User: A proline in one of the target's loops lies against both a tryptophan and an aspartate of my antibody Fv. The target is an HD domain-containing protein from Thermaceae.

Target: MGRLRGRLRRLLRALLAQEAPDDAFALRFLEGEERELYLAMDPRDRAHGVRVARRLLKAYPEAPGYAVRAALLHDAGKAVRPYRTLERVLAGLFAPPLPPYPLRRGLLGAFQVRRHHPLYAAQRIRDPRVRALVLEHHAPKSLWGRRLHEADREE

Starting Fv: VH: QVQLVQSGAEVKKPGASVKVSCKASGYTFTYFDINWMRQAPGQGLEWMGWINTYSGGATYADKFQGRVTFTLDTSISTAYMELSRLRSDDTAVYYCARMYTSSTPGLGYWGQGTLVTVSS VL: DVVMTQSPLSLPVTLGQPASISCRSSQSLLNVAGDNLLHWYLQKPGQSPQLLIYLASNRLSGVPDRFSGSGSGTDFTLKISRVEAEDVGVYYCMQEFEPPYTFGQGTKLEIK

Backbone model:
């Protein structure tokens, strides 16, 4: 009973924390199509974006608004095909070199999203500075790309 | 709709400081960085830096580092630029500006400008 | 710092004639996403600058279609197909590729 209770409490806390993104914070930085793009993400990805953005601003209060928006939107490409849990595991293990288009259904689509979601997000983003940061956030070349990558890795 | 209204012209002596205000309206102030530029009479535009209106953190062009300070009063949607140890070559029109939209880069909204004259 | 060089600095034009303004940067303004972070502004006499063209070639809403921008990398051009009296002022290119953001020296367009 005691060990099961403790595990259940921790699971509930994790679920509650992950299911309650601070959208009010995020929407302070987003207008128009960027808001739609952010809200299209599932709650876990929105909460992750908010945590990355908050970490970026805590470390670098001088961050320009476009870097904060990049933090909020960097996983938005996952919205083209939301993962199932098993698909996430398989895509992490077997990242096959699929082309980004045409978009596939099922497990092949999950592999595409795992590999190409920065591209999918970037195609929906009009601000070129945000687009560049999202494209490079796994292998950054710029100052704010490296700082975004740092904030993202601590997740 | 979006409007940036700056404080009035000022005349200062060398060595003094000046503080220019930029009051924003028609949008949520903390959603967009405020950029500051200046333009000496008959000369081109010069970028001075930006301030993140949410955090209050600022980036300054190296030329102005140590003499310029950007601040905010978010309760009245106002940004400030203070330039210290004024010299005669600081005589210029000072502008605040914001990007046009989150999807359209470039400085699309400008204040009307504030003439600061530094004369001995 | 990125140096922006405009030519000509003075541009007298007859009404109805075309005008062309060049802007060159000391380094490529093309980012990893394939966008040129170069903007054009017009400052009419006694006014604040106004944005005309963003990202080298995109007209801002409300800007007449006689204005066009082109170029990539280091070389950019603003063209006015038929100059009108209201086009008088100083034109600036501006790079937003990296801080400090920098402007060209300006091109003063005047009617002959």
């Amino acid at each position: 009973m005691g060990r099961l209770r403790g595990r259940l409490r921790r699971l509930l806390r994790a679920l509650l924390a992950q299911e309650a993104p601070d959208d009010a914070f995020a929407l302070r930085f987003l207008e128009g199509e960027e808001r739609e793009l952010y809200l299209a993400m599932d709650p876990r990805d929105r909460a992750h974006g908010v945590r990355v953005a908050r970490r970026l601003l805590k470390a670098y209060p001088e961050a320009p608004g476009y870097a904060v928006r990049a933090a909020l939107l960097h996983d938005a490409g996952k919205a083209v095909r939301p993962y199932r849990t098993l698909e996430r595991v398989l895509a992490g293990l077997f990242a096959p070199p699929l082309p980004p288009y045409p978009l596939r259904r099922g497990l092949l689509g999950a592999f595409q999203v795992r590999r190409h979601h920065p591209l999918y997000a970037a195609q929906r983003i009009r601000d070129p500075r945000v687009r560049a940061l999202v494209l490079e956030h796994h292998a950054p070349k710029s100052l704010w790309g490296r700082r975004l990558h740092e904030a993202d890795r601590e997740e | 709709q979006v409007q940036l209204v700056q404080s009035g012209a000022e005349v200062k002596k060398p060595g003094a400081s000046v503080k220019v205000s930029c009051k924003a309206s028609g949008y949520t102030f903390t959603y967009f960085d405020i950029n500051w530029m200046r333009q000496a009479p008959g000369q081109g535009l010069e970028w001075m830096g930006w301030i993140n209106t949410y955090s209050g953190g600022a980036t300054y062009a190296d030329k102005f580092q140590g003499r310029v300070t950007f601040t905010l009063d978010t309760s009245i949607s106002t940004a400030y630029m203070e330039l210290s140890r004024l010299r005669s070559d600081d005589t210029a029109v000072y502008y605040c500006a914001r990007m046009y939209t989150s999807s359209t880069p470039g400085l699309g909204y400008w204040g009307q400008g504030t003439l600061v004259t530094v004369s001995s | 710092d990125v140096v922006m060089t405009q030519s000509p600095l003075s541009l007298p034009v007859t009404l109805g004639q075309p005008a062309s303004i060049s802007c060159r940067s000391s380094q490529s303004l093309l980012n990893v996403a394939g966008d040129n972070l170069l903007h054009w502004y017009l400052q009419k006499p006694g006014q604040s600058p106004q944005l005309l063209i963003y990202l080298a070639s995109n007209r801002l809403s409300g800007v007449p279609d006689r204005f066009s921008g082109s170029g990539s990398g280091t070389d950019f051009t603003l063209k006015i197909s038929r100059v009108e009296a209201e086009d008088v002022g100083v034109y600036y290119c501006m790079q937003e590729f990296e801080p400090p953001y920098t402007f060209g020296q300006g091109t003063k367009l005047e009617i002959k």

How should I read the swaps around this site?

Expert: Every structure and every effect on binding here is computed by a model, not measured. HC and LC mark the binder's heavy and light chains, each numbered sequentially rather than by an antibody scheme. Your proline is target P64. Each variant is compared with the parent, the best design so far.

User: Is the interaction with the target likely to be reinforced by HC S103R?

Expert: No, it is likely left as is. The CDR-H3 serine rests against target R126. Arginine keeps that contact and adds a salt bridge to target E33, but the cost of ordering a long side chain beside another positive charge may cancel the benefit. The serine stays.

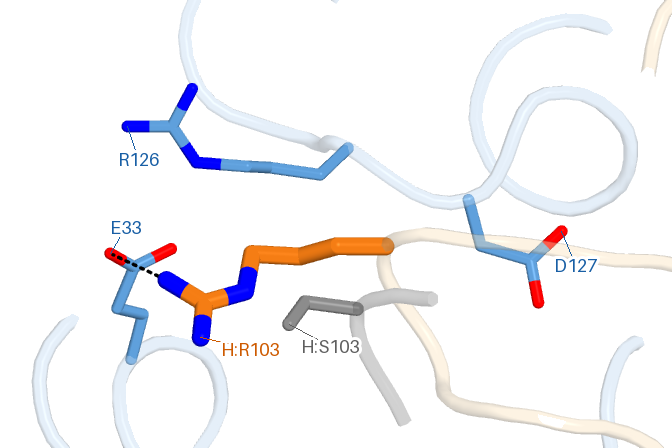
HC S103R near target E33, R126 and D127, with the old side chain gray, the new one orange and target residues blue. The close-ups each come from a single predicted structure, whose polar contacts are dashed; the discussion ignores those that don't recur across predictions.

User: Is the LC F97L variant going to bind the target worse?

Expert: No, it is predicted to bind better, and it becomes the parent. Neither phenylalanine nor leucine makes lasting contact with the target from this CDR-L3 position, so the contacts don't explain the gain.

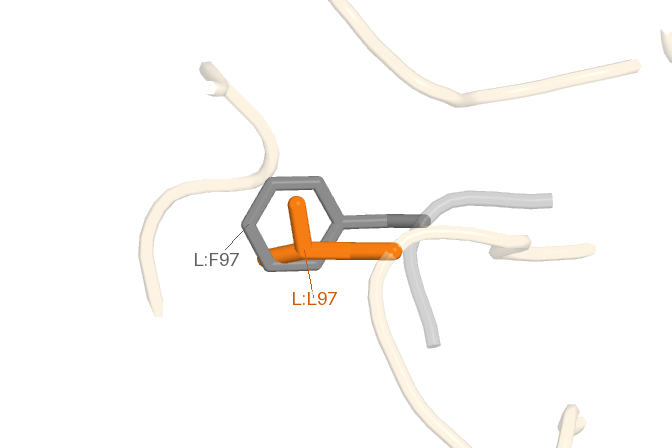
LC F97L, with no target residue close enough to draw.

User: Does HC W50Y enhance binding?

Expert: No, predicted binding is unaltered, and tryptophan stays. In CDR-H2, either residue hydrogen-bonds to the backbone of target E62 and lies against target P64. An aromatic ring carrying a hydrogen-bond donor seems to be enough.

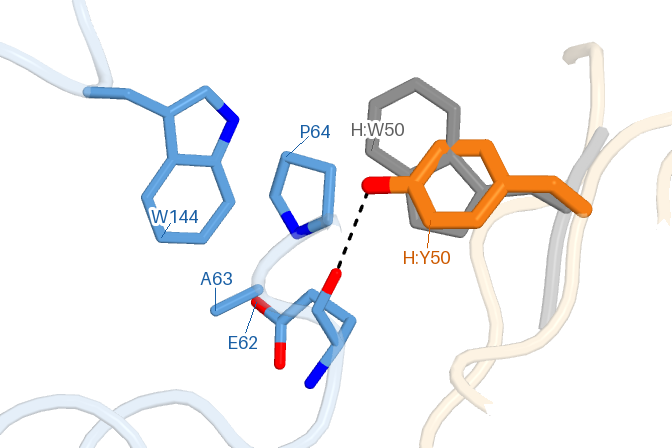
HC W50Y beside target E62, A63, P64 and W144.

User: Is LC E96D expected to be affinity-enhancing or affinity-reducing?

Expert: It is expected to be neither. The CDR-L3 glutamate forms a salt bridge with target R129, and aspartate still reaches that arginine despite being one carbon shorter. The parent keeps glutamate.

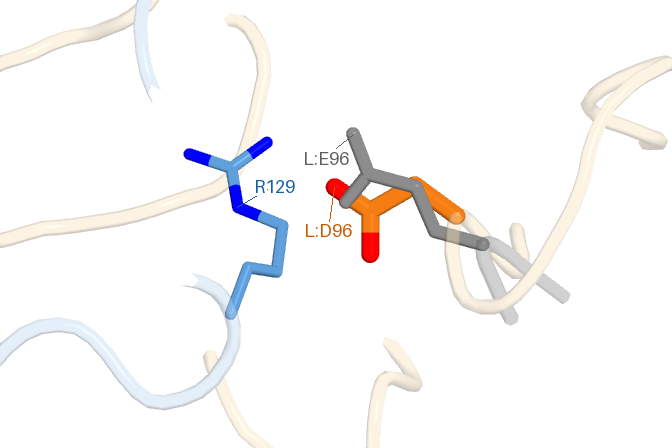
LC E96D beside target R129.

User: Say whether HC P105A raises binding.

Expert: It does in the prediction, and the swap is carried forward. Both proline and alanine sit against target P128, so no new contact accounts for it. Removing the proline ring may let CDR-H3 settle more comfortably while keeping a small nonpolar group in place.

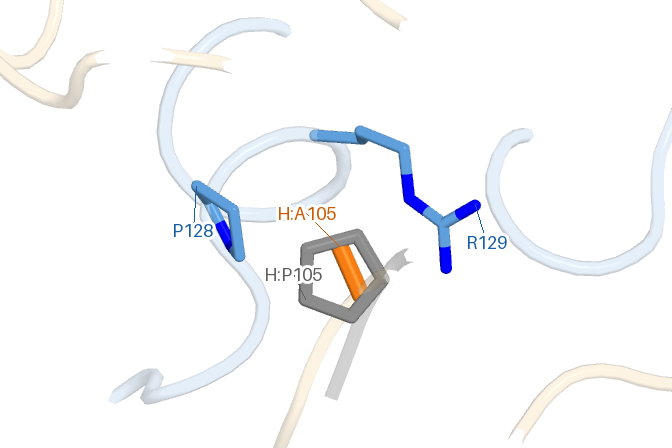
HC P105A near target P128 and R129.

User: Is HC D33N expected to increase affinity?

Expert: No; a large decrease is expected. The CDR-H1 aspartate touches target P64 and hydrogen-bonds to the backbone of target G65. With asparagine, the model cannot place the antibody reliably, so its contacts are unknown. The two side chains are nearly the same size, which suggests that the charged carboxylate matters, perhaps as a stronger acceptor for the backbone NH.

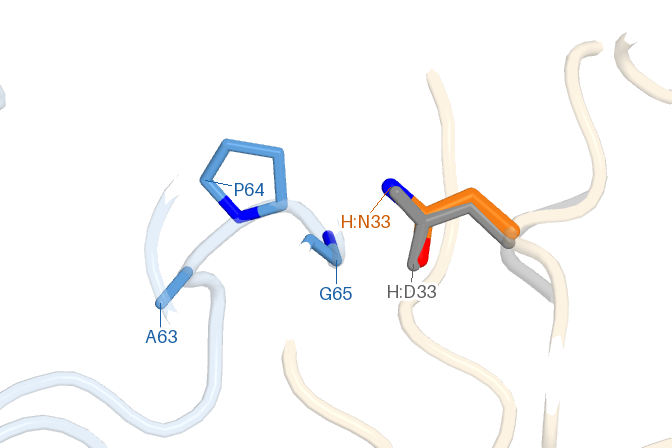
HC D33N laid onto the parent's pose, with target A63, P64 and G65.

User: Is the interaction likely to be reinforced by LC D35M?

Expert: No, it is likely unchanged, and the swap is not kept. The CDR-L1 aspartate contacts target P128 and pairs with target R131. Methionine retains the proline contact but gives up the salt bridge. Either that bridge contributes little or nonpolar packing makes up for it.

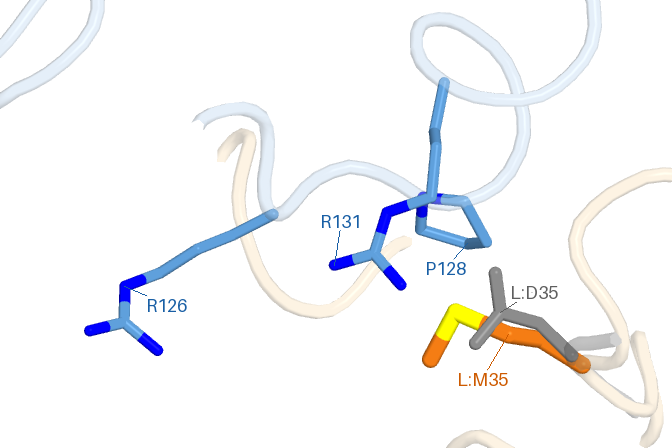
LC D35M near target R126, P128 and R131.

User: Is the LC N31F variant going to bind worse?

Expert: Yes, it is predicted to bind far worse. This CDR-L1 asparagine hydrogen-bonds to the backbone of target P128 and touches target A132. Phenylalanine lies against target P128, R129 and A132, but its ring cannot make that bond. HC A105 also loses target P128, and LC A33 loses target R131 and A132, as though the ring pushes its neighbors away.

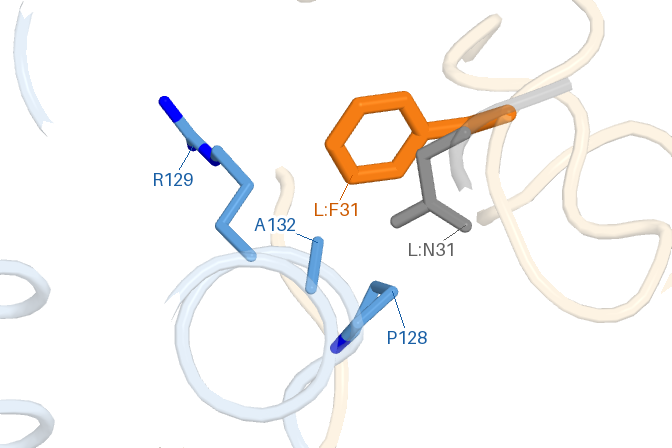
LC N31F beside target P128, R129 and A132.

User: Does HC Y54K enhance binding?

Expert: No, it sharply reduces predicted binding. The CDR-H2 tyrosine nestles against target F25, F29 and L57, while the lysine variant has no dependable modelled placement. A flexible, charged side chain is probably a poor substitute for a broad ring on this hydrophobic patch.

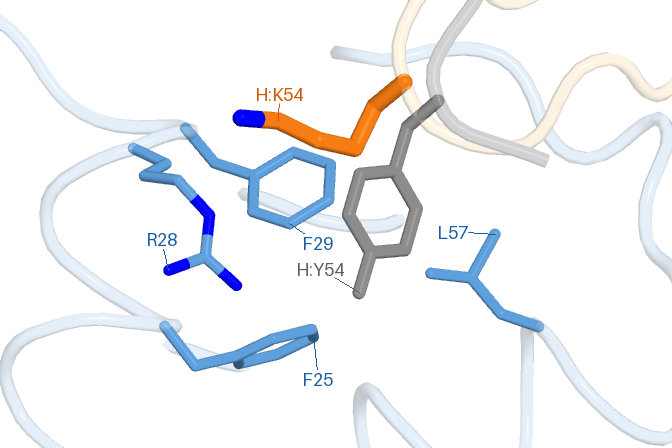
HC Y54K with target F25, R28, F29 and L57.

User: Is HC Y31F expected to enhance or reduce affinity?

Expert: It is expected to do neither, so the parent stands. Both rings lean on target R28 from CDR-H1, which suggests that the tyrosine hydroxyl adds little.

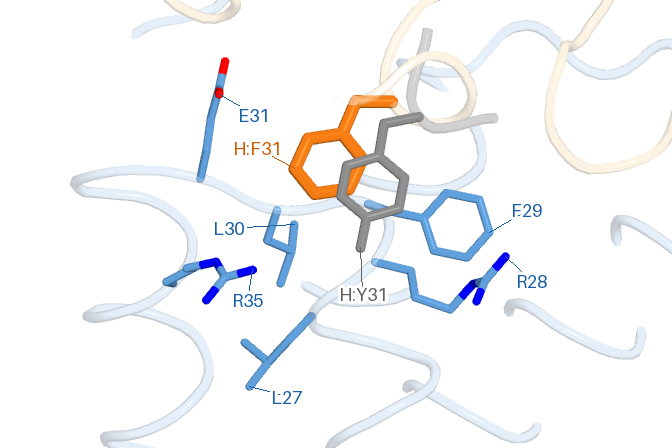
HC Y31F near target L27, R28, F29, L30, E31 and R35.

User: Say whether LC N31M raises binding.

Expert: It doesn't; it lowers predicted binding. Methionine only grazes target P128 and A132, the asparagine's hydrogen bond to the backbone is gone, and HC A105 again loses target P128. Since a flexible chain and a rigid ring both fall short, the compact polar amide appears to be what suits this spot.

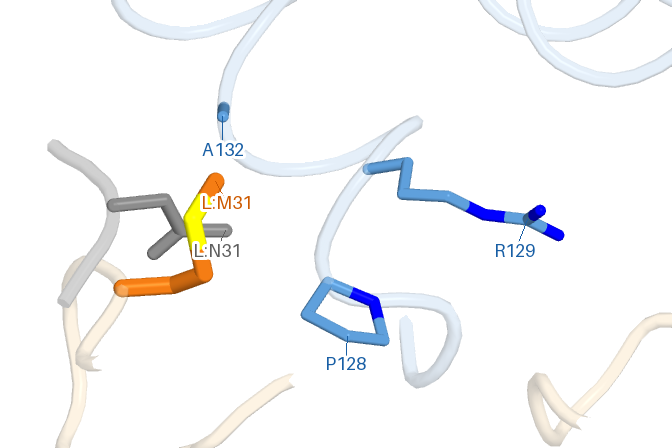
LC N31M beside target P128, R129 and A132.

User: Is HC S55F expected to increase affinity?

Expert: No; a steep drop is expected. The CDR-H2 serine touches target P61 and hydrogen-bonds to its backbone. With phenylalanine, no trustworthy arrangement of the complex emerges. A rigid ring with no hydrogen-bond donor may be hard to accommodate beside this stretch of backbone.

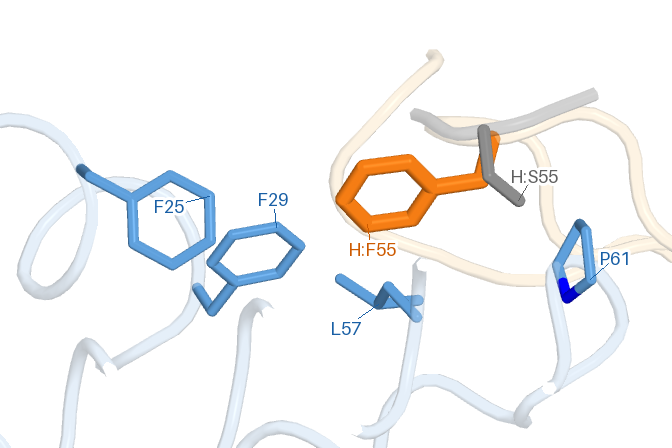
HC S55F with target F25, F29, L57 and P61.

User: On the current parent, is the interaction likely to be reinforced by LC E96D?

Expert: No, it is again likely left as is. Here glutamate both rests against target R129 and forms a salt bridge with it, while aspartate keeps only the bridge. The extra length seems unimportant, and the parent is unchanged.

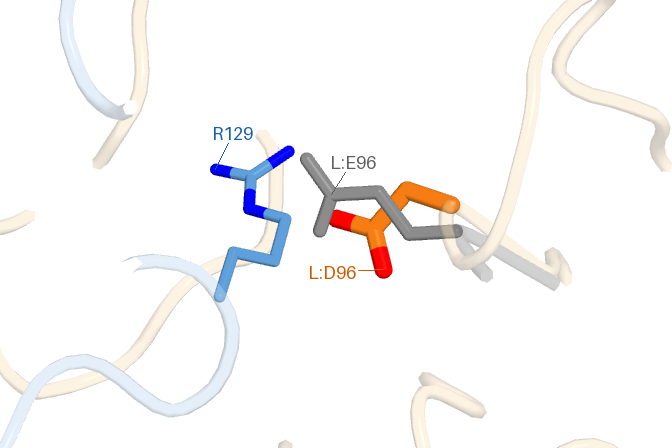
LC E96D and target R129.

User: Is the HC Y31K variant going to bind worse?

Expert: No, it is predicted to bind better, and it becomes the parent. Lysine preserves the tyrosine's contact with target R28 and also reaches target E31, packing against it and forming a salt bridge. That pairing, unavailable to tyrosine or phenylalanine, plausibly outweighs the like charge of nearby target R35.

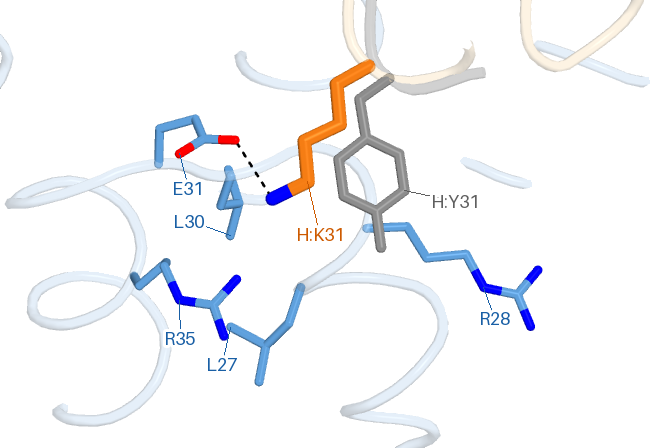
HC Y31K near target L27, R28, L30, E31 and R35.

User: Does HC M99D enhance binding?

Expert: No, computed binding is about the same, and methionine stays. From CDR-H3 it only brushes target R69 and R129. Aspartate gains a salt bridge to target R129, but LC L37 loses its contact with that arginine, so one interaction may simply be traded for another.

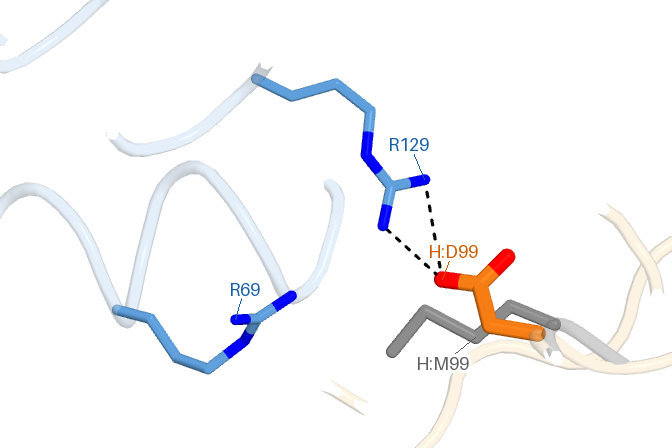
HC M99D near target R69 and R129.

User: Is HC S55R expected to be affinity-enhancing or affinity-reducing?

Expert: It is expected to be neither, and serine stays. Arginine still touches target P61, but now also lies along target L57 and hydrogen-bonds to that residue's backbone instead. HC N52 gains contact with target E62, and HC G57 forms a backbone-to-backbone hydrogen bond with target P61. Size alone therefore seems not to be phenylalanine's problem: a large residue is tolerated here, perhaps because it can bend and donate a hydrogen bond.

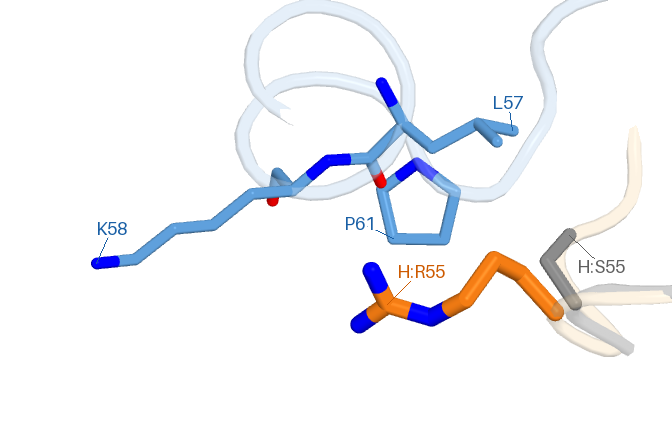
HC S55R beside target L57, K58 and P61.

User: Which design comes out best overall?

Expert: The one carrying LC F97L + HC P105A + HC Y31K, which is predicted to bind far better than the start and has a confidently modelled interface.

Its sequence: VH: QVQLVQSGAEVKKPGASVKVSCKASGYTFTKFDINWMRQAPGQGLEWMGWINTYSGGATYADKFQGRVTFTLDTSISTAYMELSRLRSDDTAVYYCARMYTSSTAGLGYWGQGTLVTVSS VL: DVVMTQSPLSLPVTLGQPASISCRSSQSLLNVAGDNLLHWYLQKPGQSPQLLIYLASNRLSGVPDRFSGSGSGTDFTLKISRVEAEDVGVYYCMQELEPPYTFGQGTKLEIK

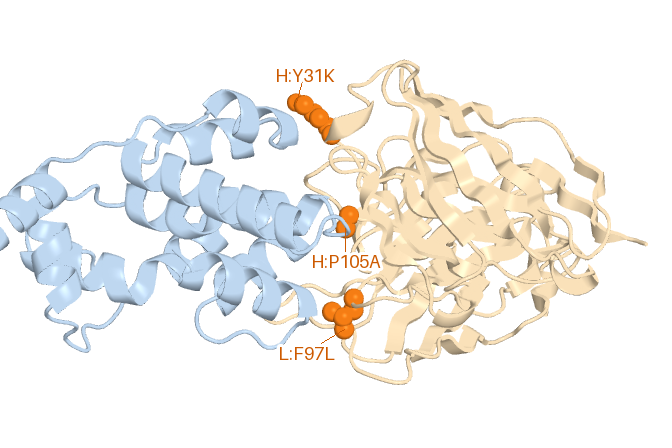
The whole complex, with the target pale blue, the binder pale orange and the side chains of LC F97L + HC P105A + HC Y31K as orange spheres.

User: What does this target want from a binder?

Expert: The predictions favor polar side chains that hydrogen-bond to its backbone, together with an aromatic ring on its hydrophobic patch. That means HC D33 at target G65, LC N31 at target P128, a small or flexible donor at HC 55 near target P61, and HC Y54 against target F25, F29 and L57.

They also favor lysine at HC 31 facing target E31, leucine at LC 97 despite its lack of steady contact, and alanine at HC 105, which rests on target R129 in the final model. Tryptophan or tyrosine serves at HC 50 against target P64, and either acid serves at LC 96 opposite target R129.

They argue against asparagine at HC 33, lysine at HC 54, phenylalanine at HC 55 and bulky nonpolar residues at LC 31. An added salt bridge is no guarantee either, since those from HC 99 and HC 103 leave predicted binding about where it is.